Target, a FAS1 domain-containing protein from Kushneria: MKTLYRSVWVAACLVLASGGMAPMVQAQAGAQSAPQQQPGDITEHENQTLLETLKASGHFNTLVKAIDEAGMSDMLNDNGPYTVFAPTDEAFARLPQGEREALLGGEHEEWLKKVLRYHMLPGMVPASEFNVLGRPQALVGQLGLKAQDGRYFVNDVPVDPQEIRAHNGIVHPIEGVLIPWDATGLRPDT

Starting design, a 63-residue minibinder: DEEEEEEEEIEEILEIMSEIIEVLMEKAEKYDSEYSKEYRKLAFEYAELYRKLFKYKARRAAQ

Predicted complex (target, then binder):
């Protein structure tokens, strides 16, 4: 019973994805003309890419170096829109020394890529939507979003309510590094 | 109980969509080809549909 039930729903999802999106999305290409334009959005950050925004902040130097070492700089410059949960330099410093060295030491590039992808959502997700989105899918793995008493969280890590908008996405500064569950054995011995 | 059953079905759909998004992003990043753009585009479309369906579920639960 449940096996047949899942097969029916998988088929329905595939039909919706293949049949319903291409013509409607093309007919609504006007979204490309205005996707990042909001009242009061004329700032230096709105004219910058996600990567330029992270660099200009001065608080995400460790993250920027990690993105460069992982070969993900072009993704944040040329692609999107993405929502990036960006750990501050202090958030990286709070990692246990062994885990920080395993992540940033240059010996585990595939693990670093997975961790960085776990910090990114496809699309624009402002903090105002955290309480209605549940567990959205990141580029790898799922993130748990919460809004409670005017505070915002991702996987129980505090999120700075001052989101930063870039040309191709949103940056949410966070106070800790998000570590995905590792089903593939990429995570170094910790 | 029909309301509870519908909510469970929606949650199953959301789980399947999450798996599809992750596979599409993996293909977009693993294969440096013309198809990489198409996989990424599909992943973004699924992510948008996921968020719409989740919001629909949330509205139904608040009813």
């Amino acid at each position: 019973m449940k096996t047949l039930y899942r097969s029916v729903w998988v088929a329905a999802c595939l039909v919706l994805a293949s049949g319903g999106m291409a013509p409607m999305v093309q007919a609504q290409a006007g979204a490309q003309s205005a996707p990042q334009q909001q009242p009061g959005d004329i700032t230096e950050h709105e004219n910058q890419t996600l990567l330029e925004t992270l660099k200009a902040s001065g608080h995400f130097n460790t993250l920027v170096k990690a993105i460069d070492e992982a070969g993900m700089s072009d993704m944040l410059n040329d692609n999107g829109p993405y929502t990036v949960f960006a750990p501050t330099d202090e958030a990286f410093a709070r990692l246990p020394q062994g885990e920080r060295e395993a992540l940033l030491g240059g010996e585990h590039e595939e693990w670093l890529k997975k961790v960085l992808r776990y910090h990114m959502l496809p699309g624009m997700v402002p903090a105002s939507e955290f309480n209605v989105l549940g567990r959205p899918q990141a580029l790898v793995g799922q993130l748990g979003l919460k809004a409670q008493d005017g505070r915002y969280f991702v996987n129980d890590v505090p999120v700075d309510p001052q989101e930063i908008r870039a040309h191709n996405g949103i940056v949410h500064p966070i106070e800790g590094v998000l570590i995905p569950w590792d089903a593939t054995g990429l995570r170094p011995d910790t | 109980d029909e309301e509870e059953e519908e909510e469970e079905e929606i949650e199953e759909i959301l789980e399947i969509m999450s798996e599809i998004i992750e596979v599409l992003m993996e293909k977009a990043e693993k294969y440096d080809s013309e198809y990489s753009k198409e996989y990424r585009k599909l992943a973004f479309e699924y992510a948008e549909l996921y968020r719409k369906l989740f919001k629909y579920k949330a509205r139904r639960a608040a009813q």

The binder laid two helices across a site made largely of target loops. Helix 1 ran along target Q137 to Q142 and reached R117. Helix 2 covered the target patch around P81, Y82 and P122, then continued to E129 and the stretch from V132 to P136. All structures and outcomes here were computed, and none was measured at the bench. Each mutant was compared with its parent, the best design up to that point.

## Mutant 1: E45M, Y50A, R51Q

Binder Y50 lay against target R135 and P136 and hydrogen-bonded to the R135 backbone. Binder R51 bonded to the backbone of target P122 and touched V125 and L133, while E45 had no steady partner. Predicted affinity was far lower, and the parent stayed. The mutant could not be placed reliably. Shortening two neighbouring interface residues probably removed too much support, though no single mutation could be blamed.

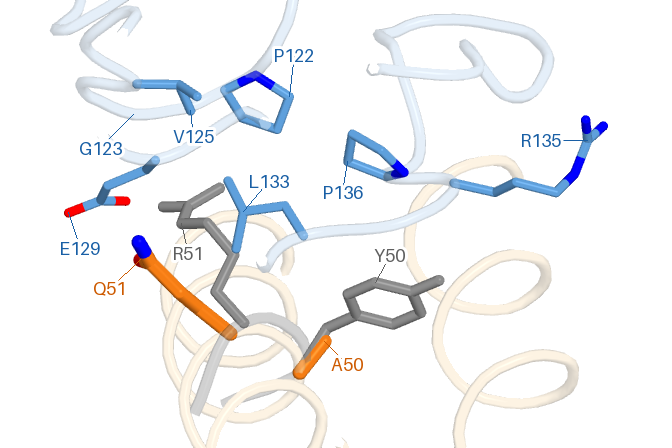
R51Q and Y50A laid onto the parent's pose near target P122, R135 and P136, with old side chains gray, new ones orange and target residues blue. In every panel, a dashed line is a polar contact in that particular model; the description keeps to bonds found in a majority of the models.

## Mutant 2: M25I, Y50H

Binder M25 rested on target L139, and Y50 on target R135 and P136. The pair came out ahead in the prediction and was carried forward. I25 kept L139, while H50 kept only P136. The binder shifted, bringing its S18 into a hydrogen bond with target Q137 and its A58 against target V132, although E22 lost its bond to target G141. A smaller ring or a branched side chain may have allowed better seating, but their effects were not separated.

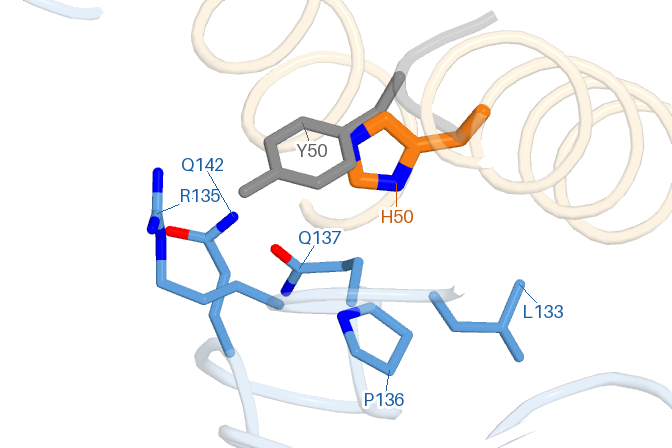
Y50H beside target R135, P136 and Q137.

## Mutant 3: F54L

Binder F54 lay over target L133, G134 and R135. Leucine was predicted to be beneficial, and this mutant became the parent. L54 touched target L133 and P136, binder E22 regained the G141 backbone, and binder E29 settled against target R117. The smaller aliphatic side chain probably fitted this nonpolar spot better than a rigid ring.

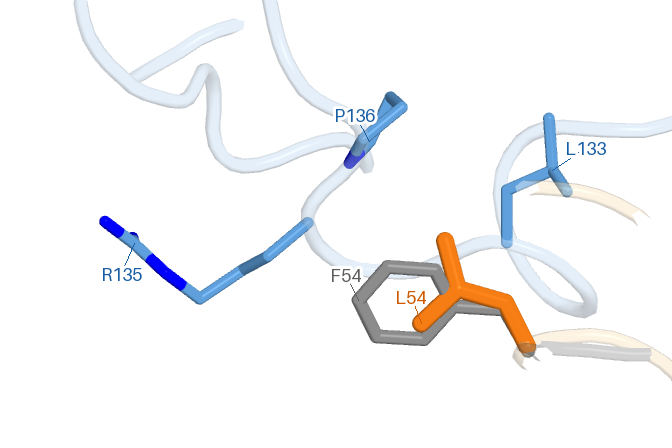
F54L near target L133, R135 and P136, with the old binder laid onto the new pose.

## Mutant 4: F44K

Binder F44 nestled among target G80, P81, Y82, P122 and G123. Lysine was expected to reduce affinity sharply and was dropped. No dependable pose emerged. Prolines, glycines and a tyrosine offer flat surfaces that suit an aromatic ring, so a flexible, charged side chain was probably costly to bury there.

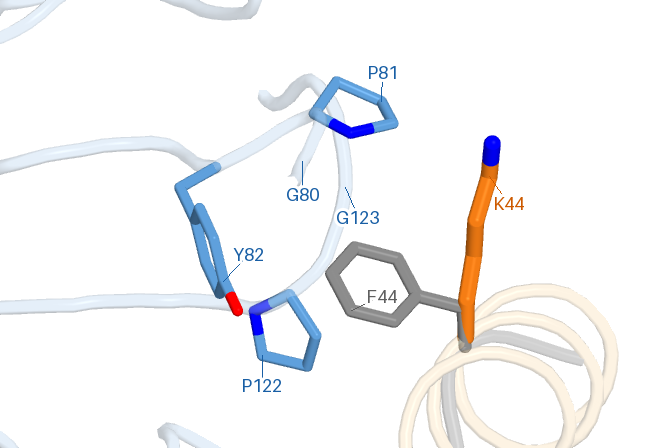
F44K laid onto the parent's pose, with target P81, Y82 and P122.

## Mutant 5: I10M, E22K, E45R

Binder E22 hydrogen-bonded to target Q137 and the G141 backbone and touched V140. Binder I10 and E45 made no lasting contact. The mutant underperformed badly in silico, leaving the parent in place. Its position on the target was uncertain. Lysine cannot accept hydrogen bonds as glutamate does, which made E22K the likeliest of the three causes.

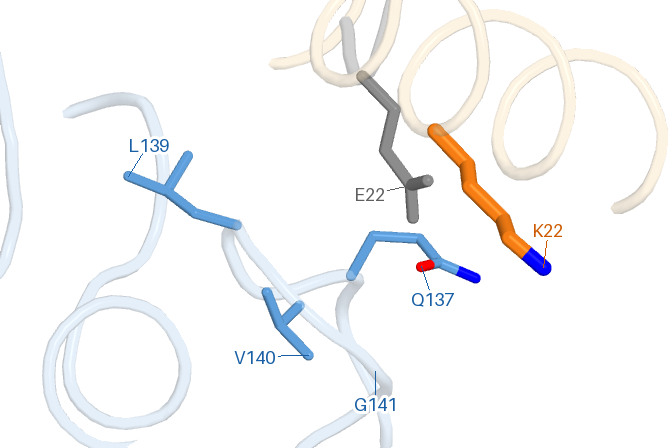
E22K near target Q137, V140 and G141.

## Mutant 6: R51Q

In the parent, binder R51 bonded to the backbone of target P122 and leaned on L133. Predicted affinity was lower with glutamine, so arginine stayed. Q51 preserved both contacts, but the binder moved and its F44 lost target G123. The contacts explained little, though arginine's length or charge may have helped position helix 2.

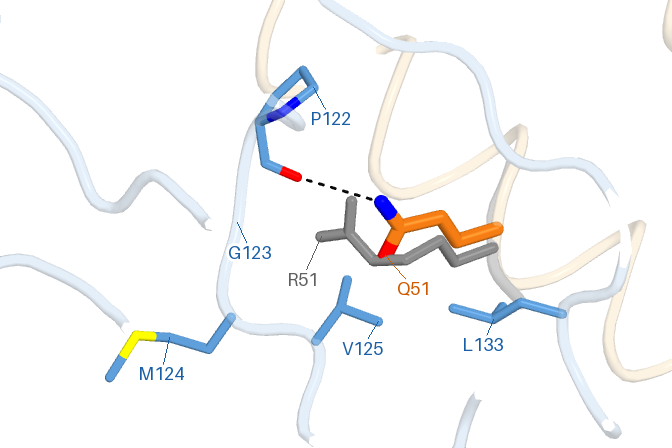
R51Q with target P122, G123 and L133.

## Mutant 7: H50D, Y56L

Binder H50 sat on target P136, whereas Y56 had no regular contact. This mutant came out far behind in the prediction and was set aside. In a shifted pose, D50 only grazed target P136 and Q137, and L56 remained unengaged. A short, charged side chain was probably a poor substitute for a ring against proline, although Y56L could also have affected the binder itself.

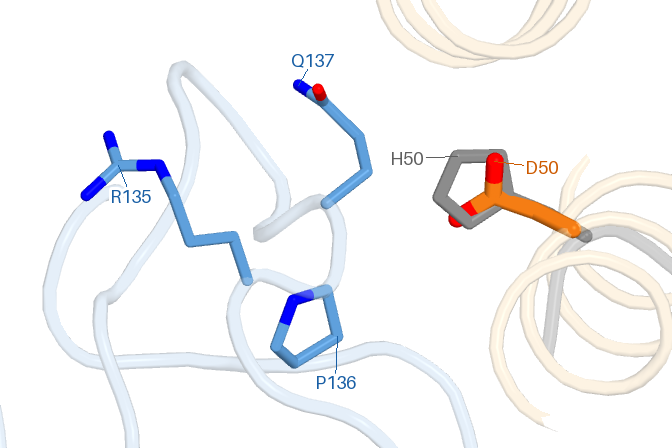
H50D beside target R135, P136 and Q137.

## Mutant 8: S18T, R51V

Binder S18 hydrogen-bonded to target Q137 and Q142, and R51 held target P122 and L133. The combination was predicted to be strongly deleterious and was not kept. The complex was too uncertain for contacts to be read. Valine's side chain cannot hydrogen-bond to a backbone, so both helices may have lost polar anchors at once.

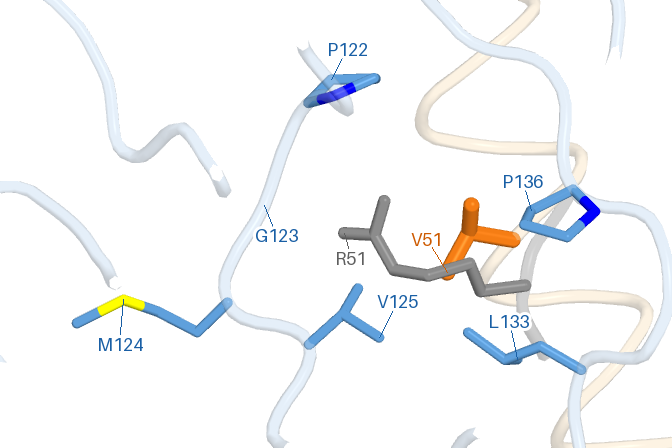
R51V near target P122, V125 and L133.

## Mutant 9: F44G, K55L

Binder F44 covered the patch around target P81 and P122. Binder K55 formed a salt bridge with target E129 and lay along V132 and L133. Predicted affinity was much lower, and the parent stood. No reliable placement was found. Glycine removed the ring and tends to destabilize helices, while leucine cannot pair with a charge, so either could have contributed.

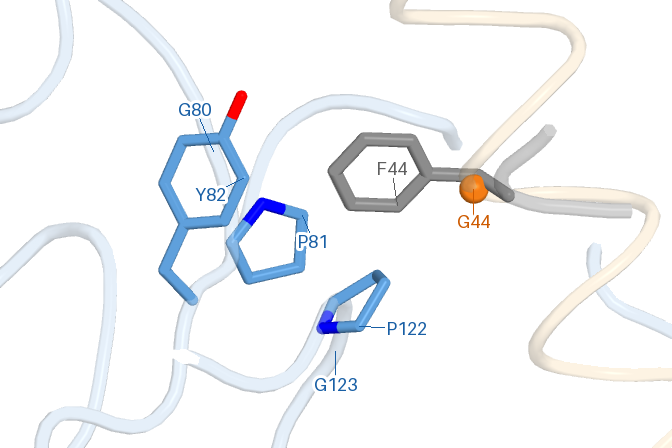
F44G among target G80, P81, Y82, P122 and G123.

## Mutant 10: S18T

Binder S18, the hydrogen-bond partner of target Q137 and Q142, was now changed alone. The mutant underperformed in silico, and serine was retained. T18 touched both glutamines but bonded to neither, and binder E22 slipped off target V140. The added methyl group probably kept the hydroxyl from lining up with its partners.

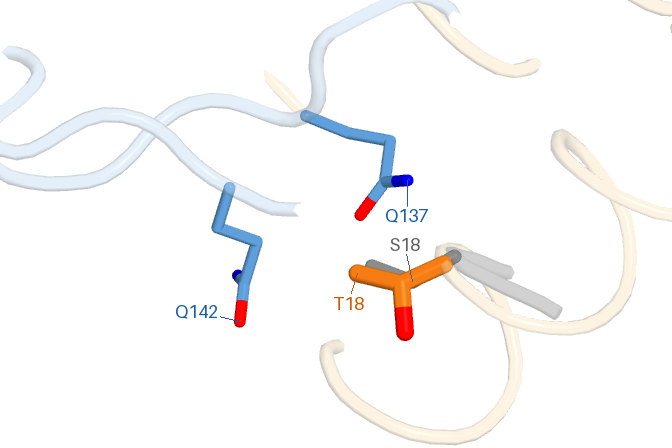
S18T with target Q137 and Q142.

## Mutant 11: E29Y, A47L, A58V

Binder E29 made a salt bridge with target R117, while A47 and A58 touched target P122 and V132, respectively. Together the mutations were expected to reduce affinity greatly, and none was kept. Y29 left R117 for target M75, Y82 and L139, hydrogen-bonding to Y82, and L47 and V58 kept their partners. However, binder S18 lost both hydrogen bonds and I21 lost target Q137. The extra bulk seemed to have created contacts at the price of displacing helix 1.

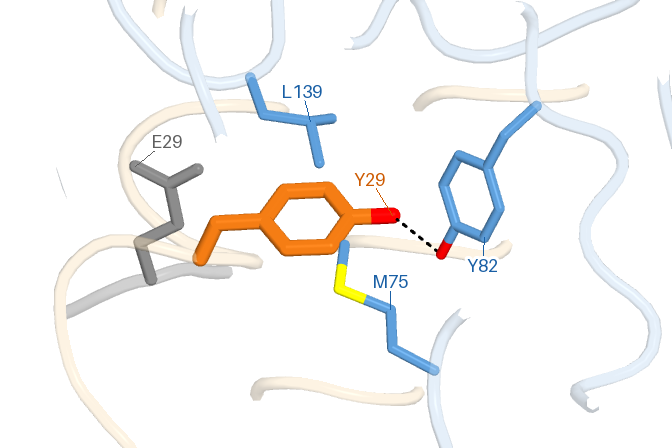
E29Y near target M75, Y82 and L139, with the old binder laid onto the new pose.

## Mutant 12: E2L, E5W, E22K

Binder E2 and E5 had no steady partners, while E22 engaged target Q137, V140 and G141. The mutant fell far behind in the prediction, so the parent remained. Binder W5 reached target Y5, R6 and W9, but K22 merely touched Q137, without either hydrogen bond. Binder S18, L54 and K55 also lost contacts. As in mutant 5, the charge reversal at position 22 was the main suspect, though it was never tested alone.

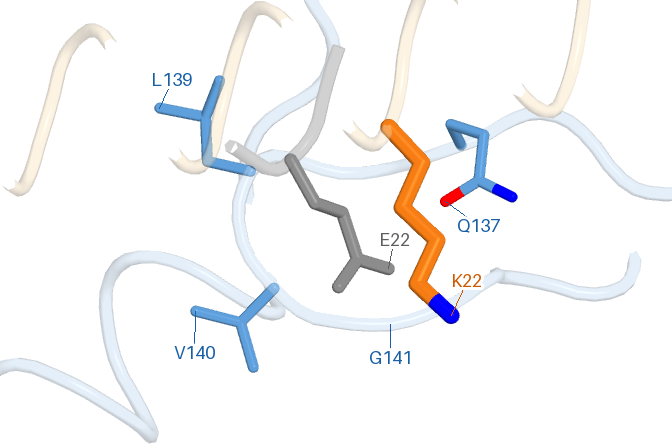
E22K alongside target Q137, L139, V140 and G141.

## Mutant 13: R40F, K52E, K55R

Binder R40 touched target N79, K52 had no stable contact, and K55 paired with target E129 while lying on V132 and L133. This mutant outperformed the parent in silico and replaced it. F40 kept N79 and added target M75, R55 kept all of lysine's partners, and E52 stayed free. Nonpolar contact with the methionine was a plausible source of the gain, but the credit could not be divided.

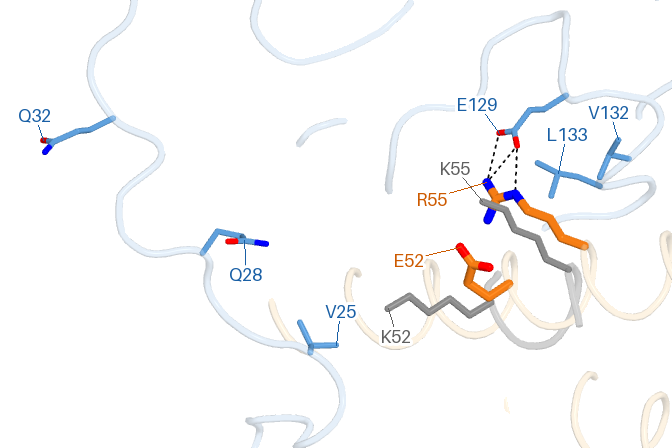
K55R and K52E, with target residues including E129, V132 and L133.

## Mutant 14: E3L, R51Q

In the new parent, binder E3 made no steady contact, and R51 still held target P122 and L133. Predicted affinity was far lower, and both mutations were discarded. L3 found no partner, and Q51 again kept the local contacts. On helix 1, however, I13, E22 and E29 no longer rested against target W9, V140 and R117, respectively. The penalty may have come from movement of the whole binder.

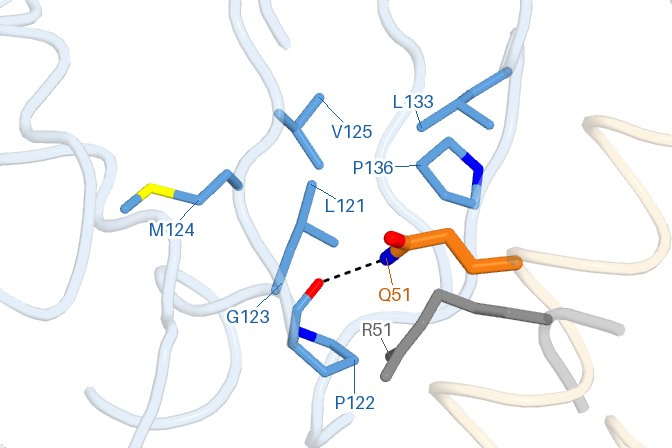
R51Q near target P122, M124 and L133.

## Mutant 15: A28V, R51Q

Binder A28 lacked a regular partner, and R51 met the backbone of target P122 as well as L133. The pair was predicted to be highly deleterious, and the parent was unchanged. Binder V28 only brushed target R117, while Q51 kept P122 but lost L133. Helix 2 gained contacts elsewhere, yet binder I13 left target W9, and E22 lost V140 and its bond to Q137. This again suggested that arginine helped seat both helices, although A28V may have played a part.

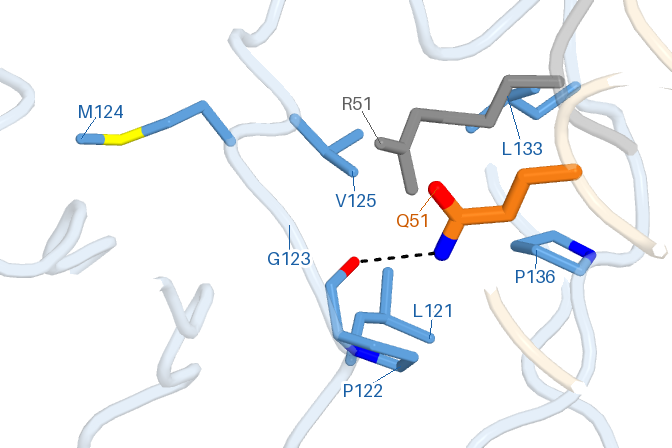
R51Q beside target P122, V125 and L133.

## The resulting design

Mutant 13 was the best overall, with predicted affinity far higher than that of the starting design. It carried M25I, R40F, Y50H, K52E, F54L and K55R.

Final sequence: DEEEEEEEEIEEILEIMSEIIEVLIEKAEKYDSEYSKEYFKLAFEYAELHRELLRYKARRAAQ

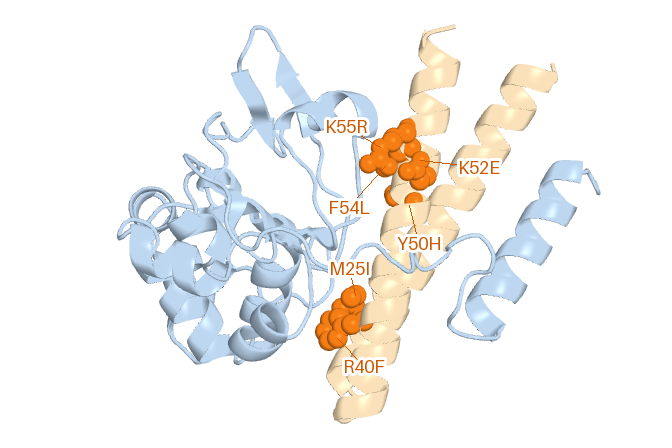
The final complex, with the target pale blue, the binder pale orange and side chains that differ from the start as orange spheres.

On binder helix 2, the predictions favored an aromatic F44 against target P81, Y82 and P122, and a long, charged R51 reaching the P122 backbone. They also favored a ring at position 50 and leucine at 54 beside target P136. Phenylalanine at 40 near target M75 and arginine at 55 facing target E129 were favored only as part of a group.

On helix 1, the predictions favored a small hydroxyl at 18 for target Q137 and Q142, glutamate at 22 for Q137 and the G141 backbone, a nonpolar residue at 25 for L139, and glutamate at 29 for R117. Single mutations argued against lysine at 44, glutamine at 51 and threonine at 18. Combined mutations argued less directly against lysine at 22, alanine or aspartate at 50, and added bulk that gained contacts while breaking the hydrogen bonds of helix 1.